Nanobody design against a bacterial cyclase

The target is a bacterial cyclase, with the sequence: MPTIFLQHRVADYESWRPAYDEDVERRSAAGLSEIGVFRKTGDENLVLLVWGAENVESFQAMLNSEDLKHKMQEAGVVSEPEIWIGEGL

The starting nanobody, numbered sequentially along its chain, is: QVQLQESGGGLVQPGGSLRLSCAASGSISKFYAMGWYRQAPGKQRELVAAIFSDGTTTYADSVKGRFTISRDNAKNTVYLQMNSLKPEDTAVYYCTAIESGGTDQYWGQGTQVTVSS

Co-folded model of the target and the binder:
Amino acid sequence: MPTIFLQHRVADYESWRPAYDEDVERRSAAGLSEIGVFRKTGDENLVLLVWGAENVESFQAMLNSEDLKHKMQEAGVVSEPEIWIGEGL
Amino acid sequence: QVQLQESGGGLVQPGGSLRLSCAASGSISKFYAMGWYRQAPGKQRELVAAIFSDGTTTYADSVKGRFTISRDNAKNTVYLQMNSLKPEDTAVYYCTAIESGGTDQYWGQGTQVTVSS
Repeated sequence: MPTIFLQHRVADYESWRPAYDEDVERRSAAGLSEIGVFRKTGDENLVLLVWGAENVESFQAMLNSEDLKHKMQEAGVVSEPEIWIGEGL
Repeated sequence: QVQLQESGGGLVQPGGSLRLSCAASGSISKFYAMGWYRQAPGKQRELVAAIFSDGTTTYADSVKGRFTISRDNAKNTVYLQMNSLKPEDTAVYYCTAIESGGTDQYWGQGTQVTVSS
């Protein structure tokens, strides 16, 4: 199963986290399961999201949707994502 | 190297207006987002307003309807027009920018805004 590592910058973690939590149905519909959410030590608004993906194409379709882009801006996401996808050994 | 320089802060009475400016050392077209944060003594830094490369803007609820963010690409400058100022708007205001294609964030040195009778 592919693992997705997605890093993005948020305006304020405490404001962003509830919006992220409320959007769980979109992630589930894309076949994503949460492995973890991390804040970078020394850079508290740089967030790393780690997801298991049933299907990479479904993840990419979700990521490219204009509705998600708008939702992320509303939630306070202020950067484009940096993405790394791999397989667990 | 990106450098951001704020100006336009100062002392103003409640109900007054100020316009903050943030001049960038290079073209602002390379930024995915630019914006303003503020920090009052003893409080966490908070987003005030942001403008994205596609022209979309966002505002903190506490300033919506009173503050307006805008950009002038020819002058490589982002502005914050602050109207109907209240004592709770007193803070150091920081300009910030985030480059396209990544998560790198740059900050200005800050400008003091004080709203006091």

All structures and binding changes described here are computational predictions, not experimental observations.

The first step puts A33I and I98N on the binder, and predicted binding falls sharply against the starting design, which remains the template. In CDR1, A33 only grazes target V78, while I98 in CDR3 rests against target R9, V78 and S79. The variant has no reliable pose, so crowding at position 33 and lost hydrophobic packing at 98 are both possible causes.

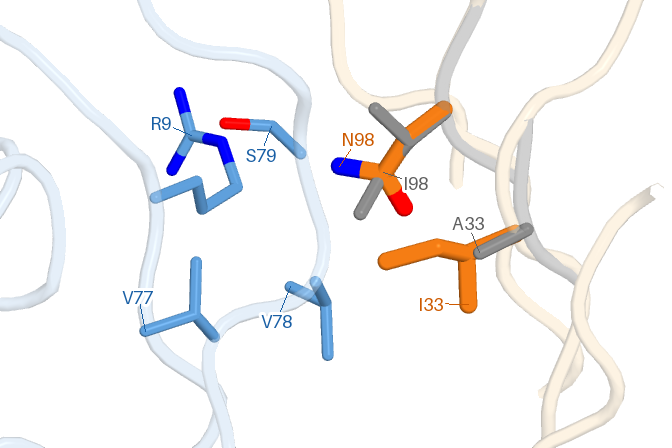
I98N and A33I overlaid on the template's pose near target R9, V77, V78 and S79, with old side chains gray, new ones orange and target residues blue. In every panel, a dashed line is a polar contact in that particular model; the description keeps to bonds found in a majority of the models.

Grafting T56V and I98K onto the template greatly loosens its predicted grip. Binder T56, in CDR2, hardly reaches target Q73, so I98K is the likelier culprit, putting a positive charge beside target R9. Without a dependable pose this remains an inference.

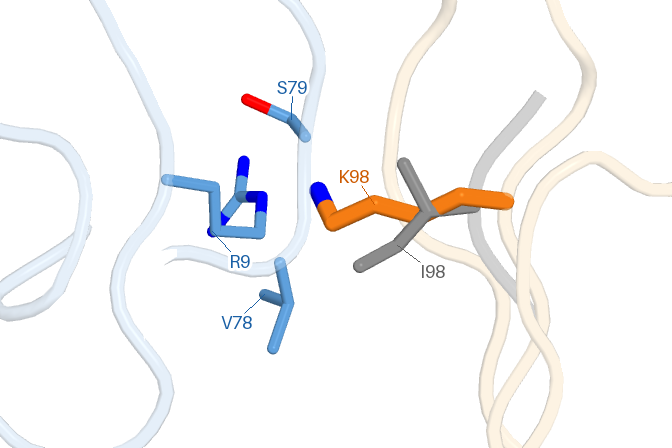
I98K overlaid on the template's pose, with target R9, V78 and S79.

The model says Q105E strengthens the interface, and this variant becomes the template. In CDR3, Q105 hydrogen-bonds to target R9, whereas E105 only lies against it. A negative charge near the arginine may help, although no salt bridge is modelled. Elsewhere, binder T56 and T58 settle against target Q73, while framework Y37 loses its hydrogen bond to the target A11 backbone and binder I98 leaves R9.

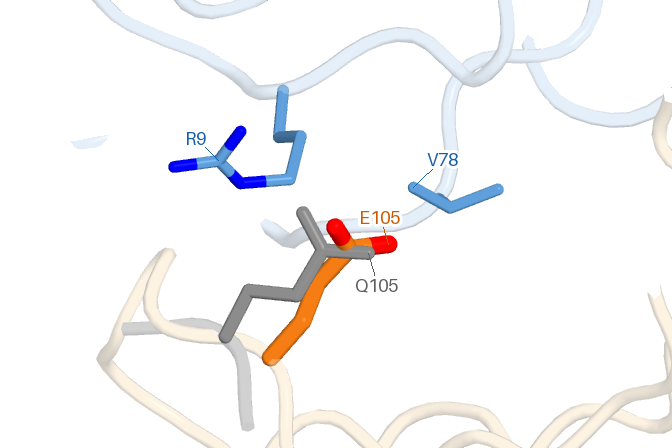
Q105E with target R9 and V78.

With G101F on the binder, predicted binding is far below the template's. G101 in CDR3 hydrogen-bonds through its backbone to target E80. The variant cannot be placed with confidence, which suggests that this close approach needs glycine's small size or its backbone flexibility.

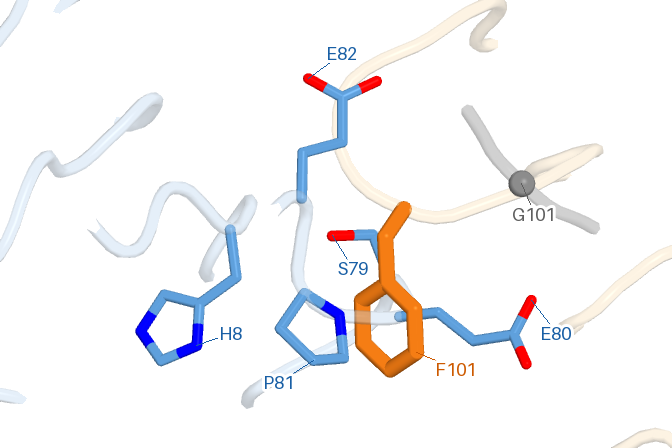
G101F overlaid on the template's pose, with target H8 and S79 to E82.

Adding Y32W and I98Q is predicted to loosen the grip severely. Binder Y32, in CDR1, lies across target V78, S79 and E80, and I98 shares V78 and S79. No trustworthy pose emerges. Position 98 again receives a polar side chain next to a valine, but its effect cannot be separated from that of the larger ring at 32.

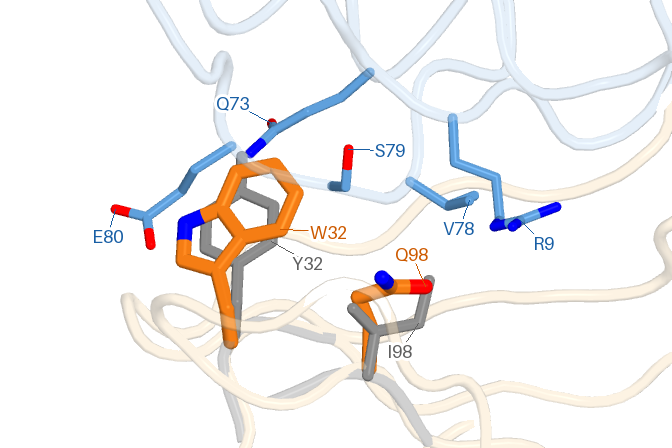
Y32W and I98Q overlaid on the template's pose, with target R9, Q73 and V78 to E80.

The model says Y32H with F52E weakens the interface greatly. The pair shrinks the ring covering target V78 to E80 and removes the CDR2 ring that leans on target Q73. The binding mode is now uncertain, and lost aromatic surface is a plausible reason.

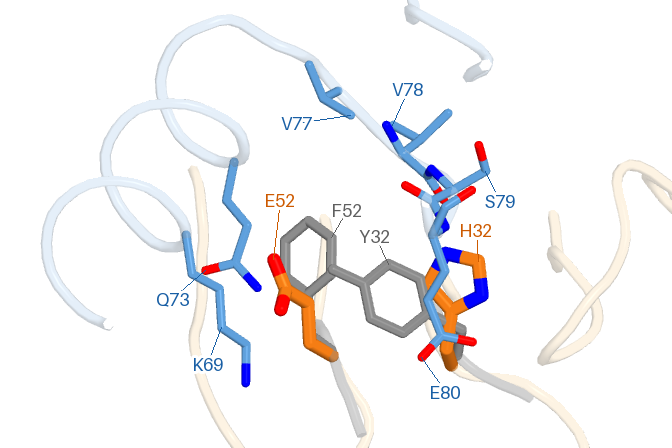
Y32H and F52E overlaid on the template's pose, with target K69, Q73 and V77 to E80.

T58S and G101D together send predicted binding far down. The first trims a methyl group from a CDR2 residue touching target Q73. The second puts an acid where the binder's backbone meets target E80, which looks the more disruptive change, though there is no firm pose to confirm it.

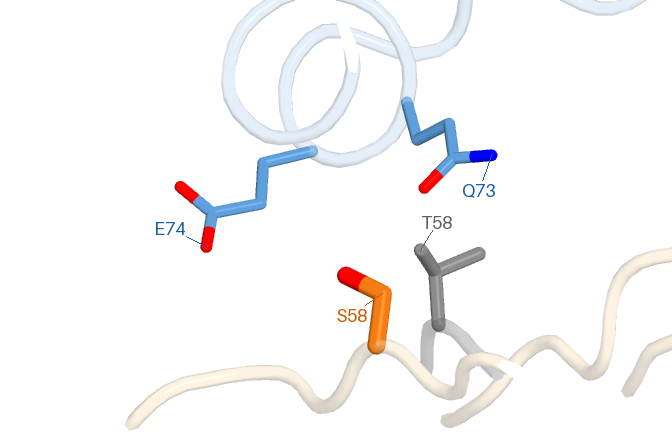
T58S with target Q73 and E74.

Grafting on G101L and T103P also costs much of the predicted grip and leaves the pose unresolved. Binder T103 touches target H8, L46 and E82 and makes a backbone hydrogen bond to target R9. Proline lacks an amide hydrogen and restricts the backbone, while leucine adds bulk at 101, so either could disturb CDR3.

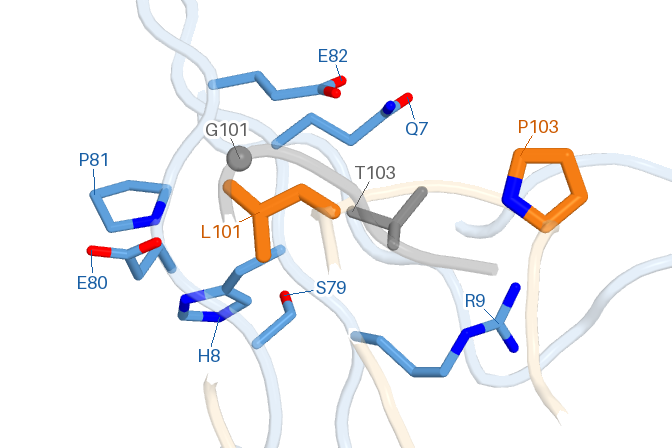
T103P and G101L overlaid on the template's pose, with target Q7 to R9 and S79 to E82.

In the model, S100E with E105F leaves a much weaker interface and no credible pose. Binder S100 sits at the edge of target E80, where a glutamate could be repelled. E105F, meanwhile, removes the negative charge beside target R9.

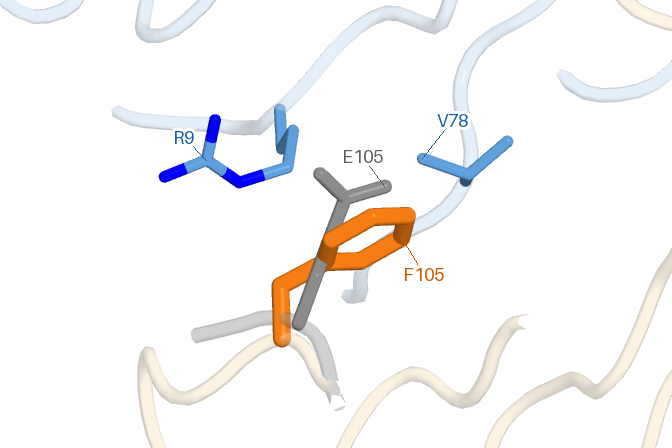
E105F overlaid on the template's pose, with target R9 and V78.

Y32F alone brings predicted binding far down. Only a hydroxyl is removed, yet the model no longer places the binder reliably. Binder Y32 lies against target V78 to E80 without a modelled hydrogen bond, so the contacts do not explain the size of the loss.

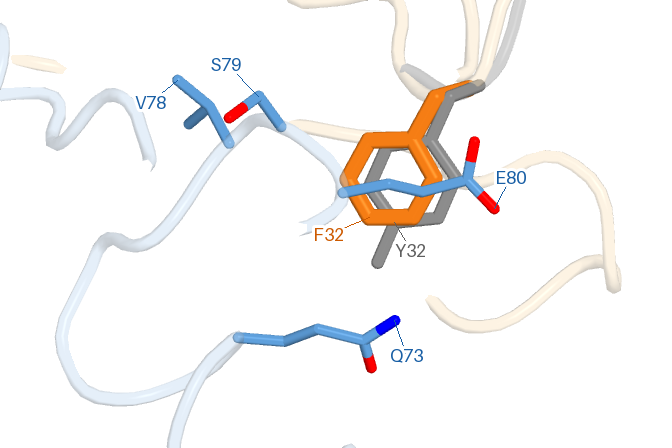
Y32F overlaid on the template's pose, with target Q73 and V78 to E80.

Grafting A33T and F52Y onto the template improves its predicted grip, and both are carried forward. Where alanine merely brushed target V78, T33 fits against it and hydrogen-bonds to its backbone. Y52 keeps the ring contact with target Q73 and adds a hydrogen bond to the target V77 backbone. Both new hydroxyls find partners in an exposed loop, but this step cannot divide the credit.

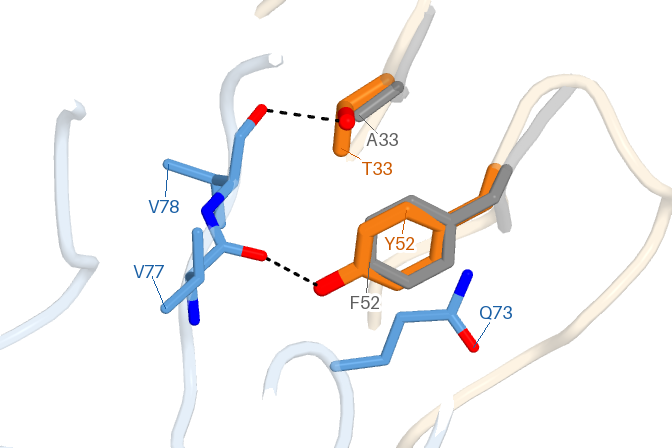
F52Y and A33T with target Q73, V77 and V78.

The model says Y52R with G101D weakens the interface badly. R52 still touches target Q73 and bonds to the backbone of Q73 and V77. D101, however, gives up glycine's bond to target E80 and sits close to the like charge of target E82. Binder S100 picks up a backbone bond to E80 and other contacts shuffle, but the repulsion and the lost ring may outweigh any gains.

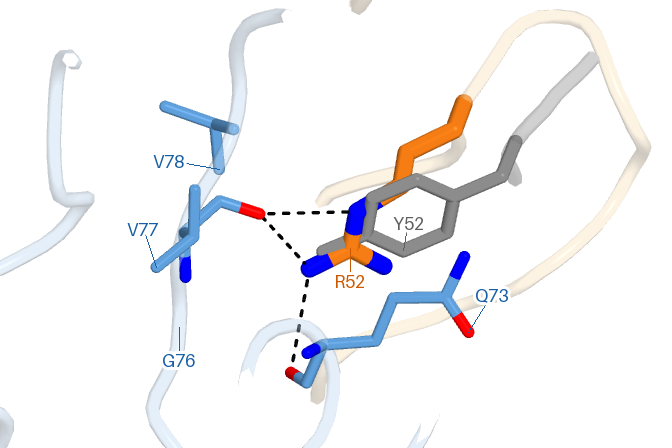
Y52R with target Q73 and G76 to V78.

With Y32W and T56Y on the binder, predicted binding rises, and the pair joins the template. W32 keeps target S79 and E80 but no longer covers V78. Where T56 touched only target Q73, Y56 spreads along the helix over H70, Q73 and E74 and hydrogen-bonds to E74. Binder Y52 gains a bond to the Q73 backbone and T58 reaches E74, while binder D54 comes near the like charge of target E66. The wider helix coverage is the likeliest benefit, though neither mutation is tested alone. Tryptophan is tolerated here, which casts suspicion on I98Q in the earlier pairing.

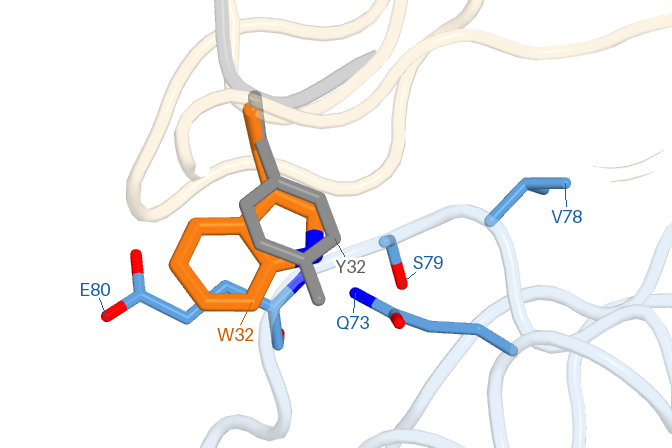
Y32W with target Q73 and V78 to E80.

Adding Y56M and S100T loosens the predicted grip considerably. M56 still reaches target H70 and Q73 but loses both the contact and the hydrogen bond with E74, and binder Y52 loses its bond to the Q73 backbone. T100, like serine, only skims target E80, so the loss probably comes from position 56.

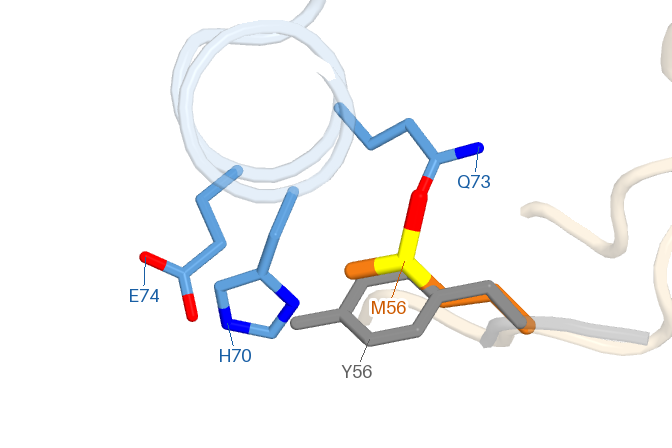
Y56M with target H70, Q73 and E74.

The model says T33K with Y52S greatly weakens the interface, and it finds no convincing pose. A long, charged lysine is unlikely to fit where binder T33 meets target V78. Serine is probably too short to replace Y52 against target Q73 and V77.

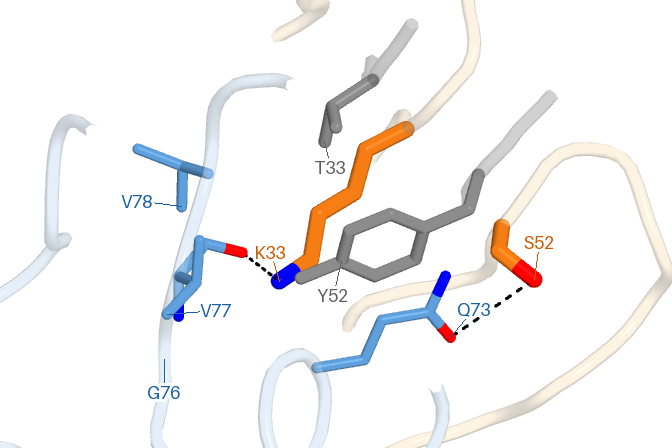
Y52S and T33K with target Q73 and G76 to V78.

Y52R and D54G put predicted binding far below the template's, again with the pose in doubt. Binder D54 forms a salt bridge with target K69, and glycine removes it along with any repulsion from E66. Arginine at 52 has now featured in large losses with different partners, so the missing ring may matter as well as the missing charge.

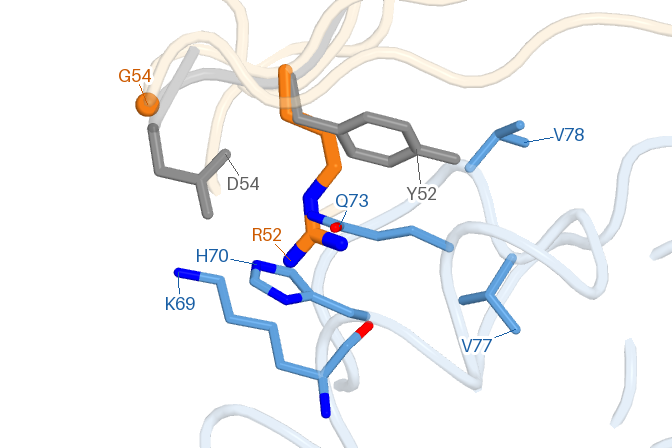
Y52R and D54G overlaid on the template's pose, with target K69, H70, Q73, V77 and V78.

Grafting Y52F onto the template leaves its predicted grip about the same, and Y52 stays. F52 loses the hydrogen bonds to the backbone of target Q73 and V77 but still leans on Q73. The ring therefore seems to matter more than the hydroxyl, which hints that A33T supplied the earlier paired gain.

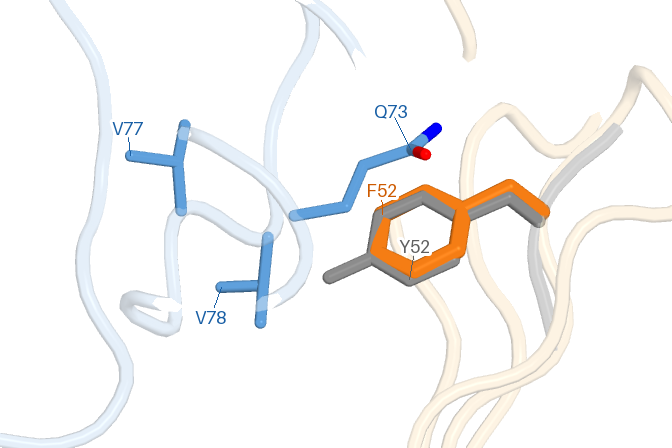
Y52F with target Q73, V77 and V78.

The model says T33N with S100G weakens the interface, and the template is kept. N33 still touches target V78 but loses the hydrogen bond to its backbone. G100 is as marginal to target E80 as serine is, so the missing bond is the likelier cause, though added CDR3 flexibility could contribute.

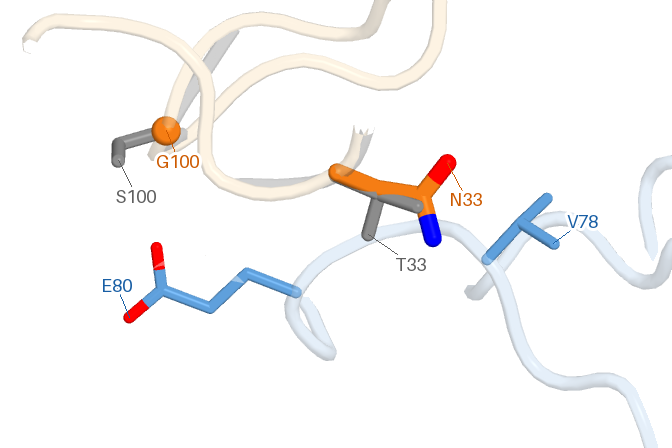
T33N and S100G with target V78 and E80.

The best design carries Y32W, A33T, F52Y, T56Y and Q105E. It has a confidently modelled interface and is predicted to bind far better than the start.

Its sequence is: QVQLQESGGGLVQPGGSLRLSCAASGSISKFWTMGWYRQAPGKQRELVAAIYSDGYTTYADSVKGRFTISRDNAKNTVYLQMNSLKPEDTAVYYCTAIESGGTDEYWGQGTQVTVSS

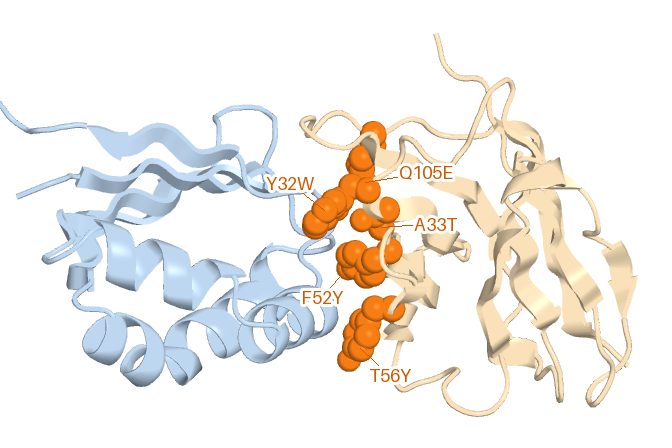
The final complex, with the target pale blue, the binder pale orange and the side chains that differ from the start as orange spheres.

The predictions favor a binder that spans the target's V77 to E80 loop, the helix from K69 to E74, and the region around R9 and A11. Against the loop, they favor tryptophan or tyrosine at binder position 32, threonine at 33 to bond with the V78 backbone, hydrophobic isoleucine at 98 and glycine at 101. Along the helix, they favor an aromatic ring at 52 on Q73, tyrosine at 56 reaching E74, and D54 kept opposite K69. Near target R9, glutamate is preferred at 105 and the backbone bond from T103 is worth preserving, while framework Y37 and L47 cover target A11.

The changes to avoid are phenylalanine at binder position 32, bulk at 101, acids facing target E80 and E82, polar or positive residues at 98, and loss of the rings at 52 and 56. Only Y32F and G101F show their predicted cost in isolation, so the other warnings are inferences from paired mutations.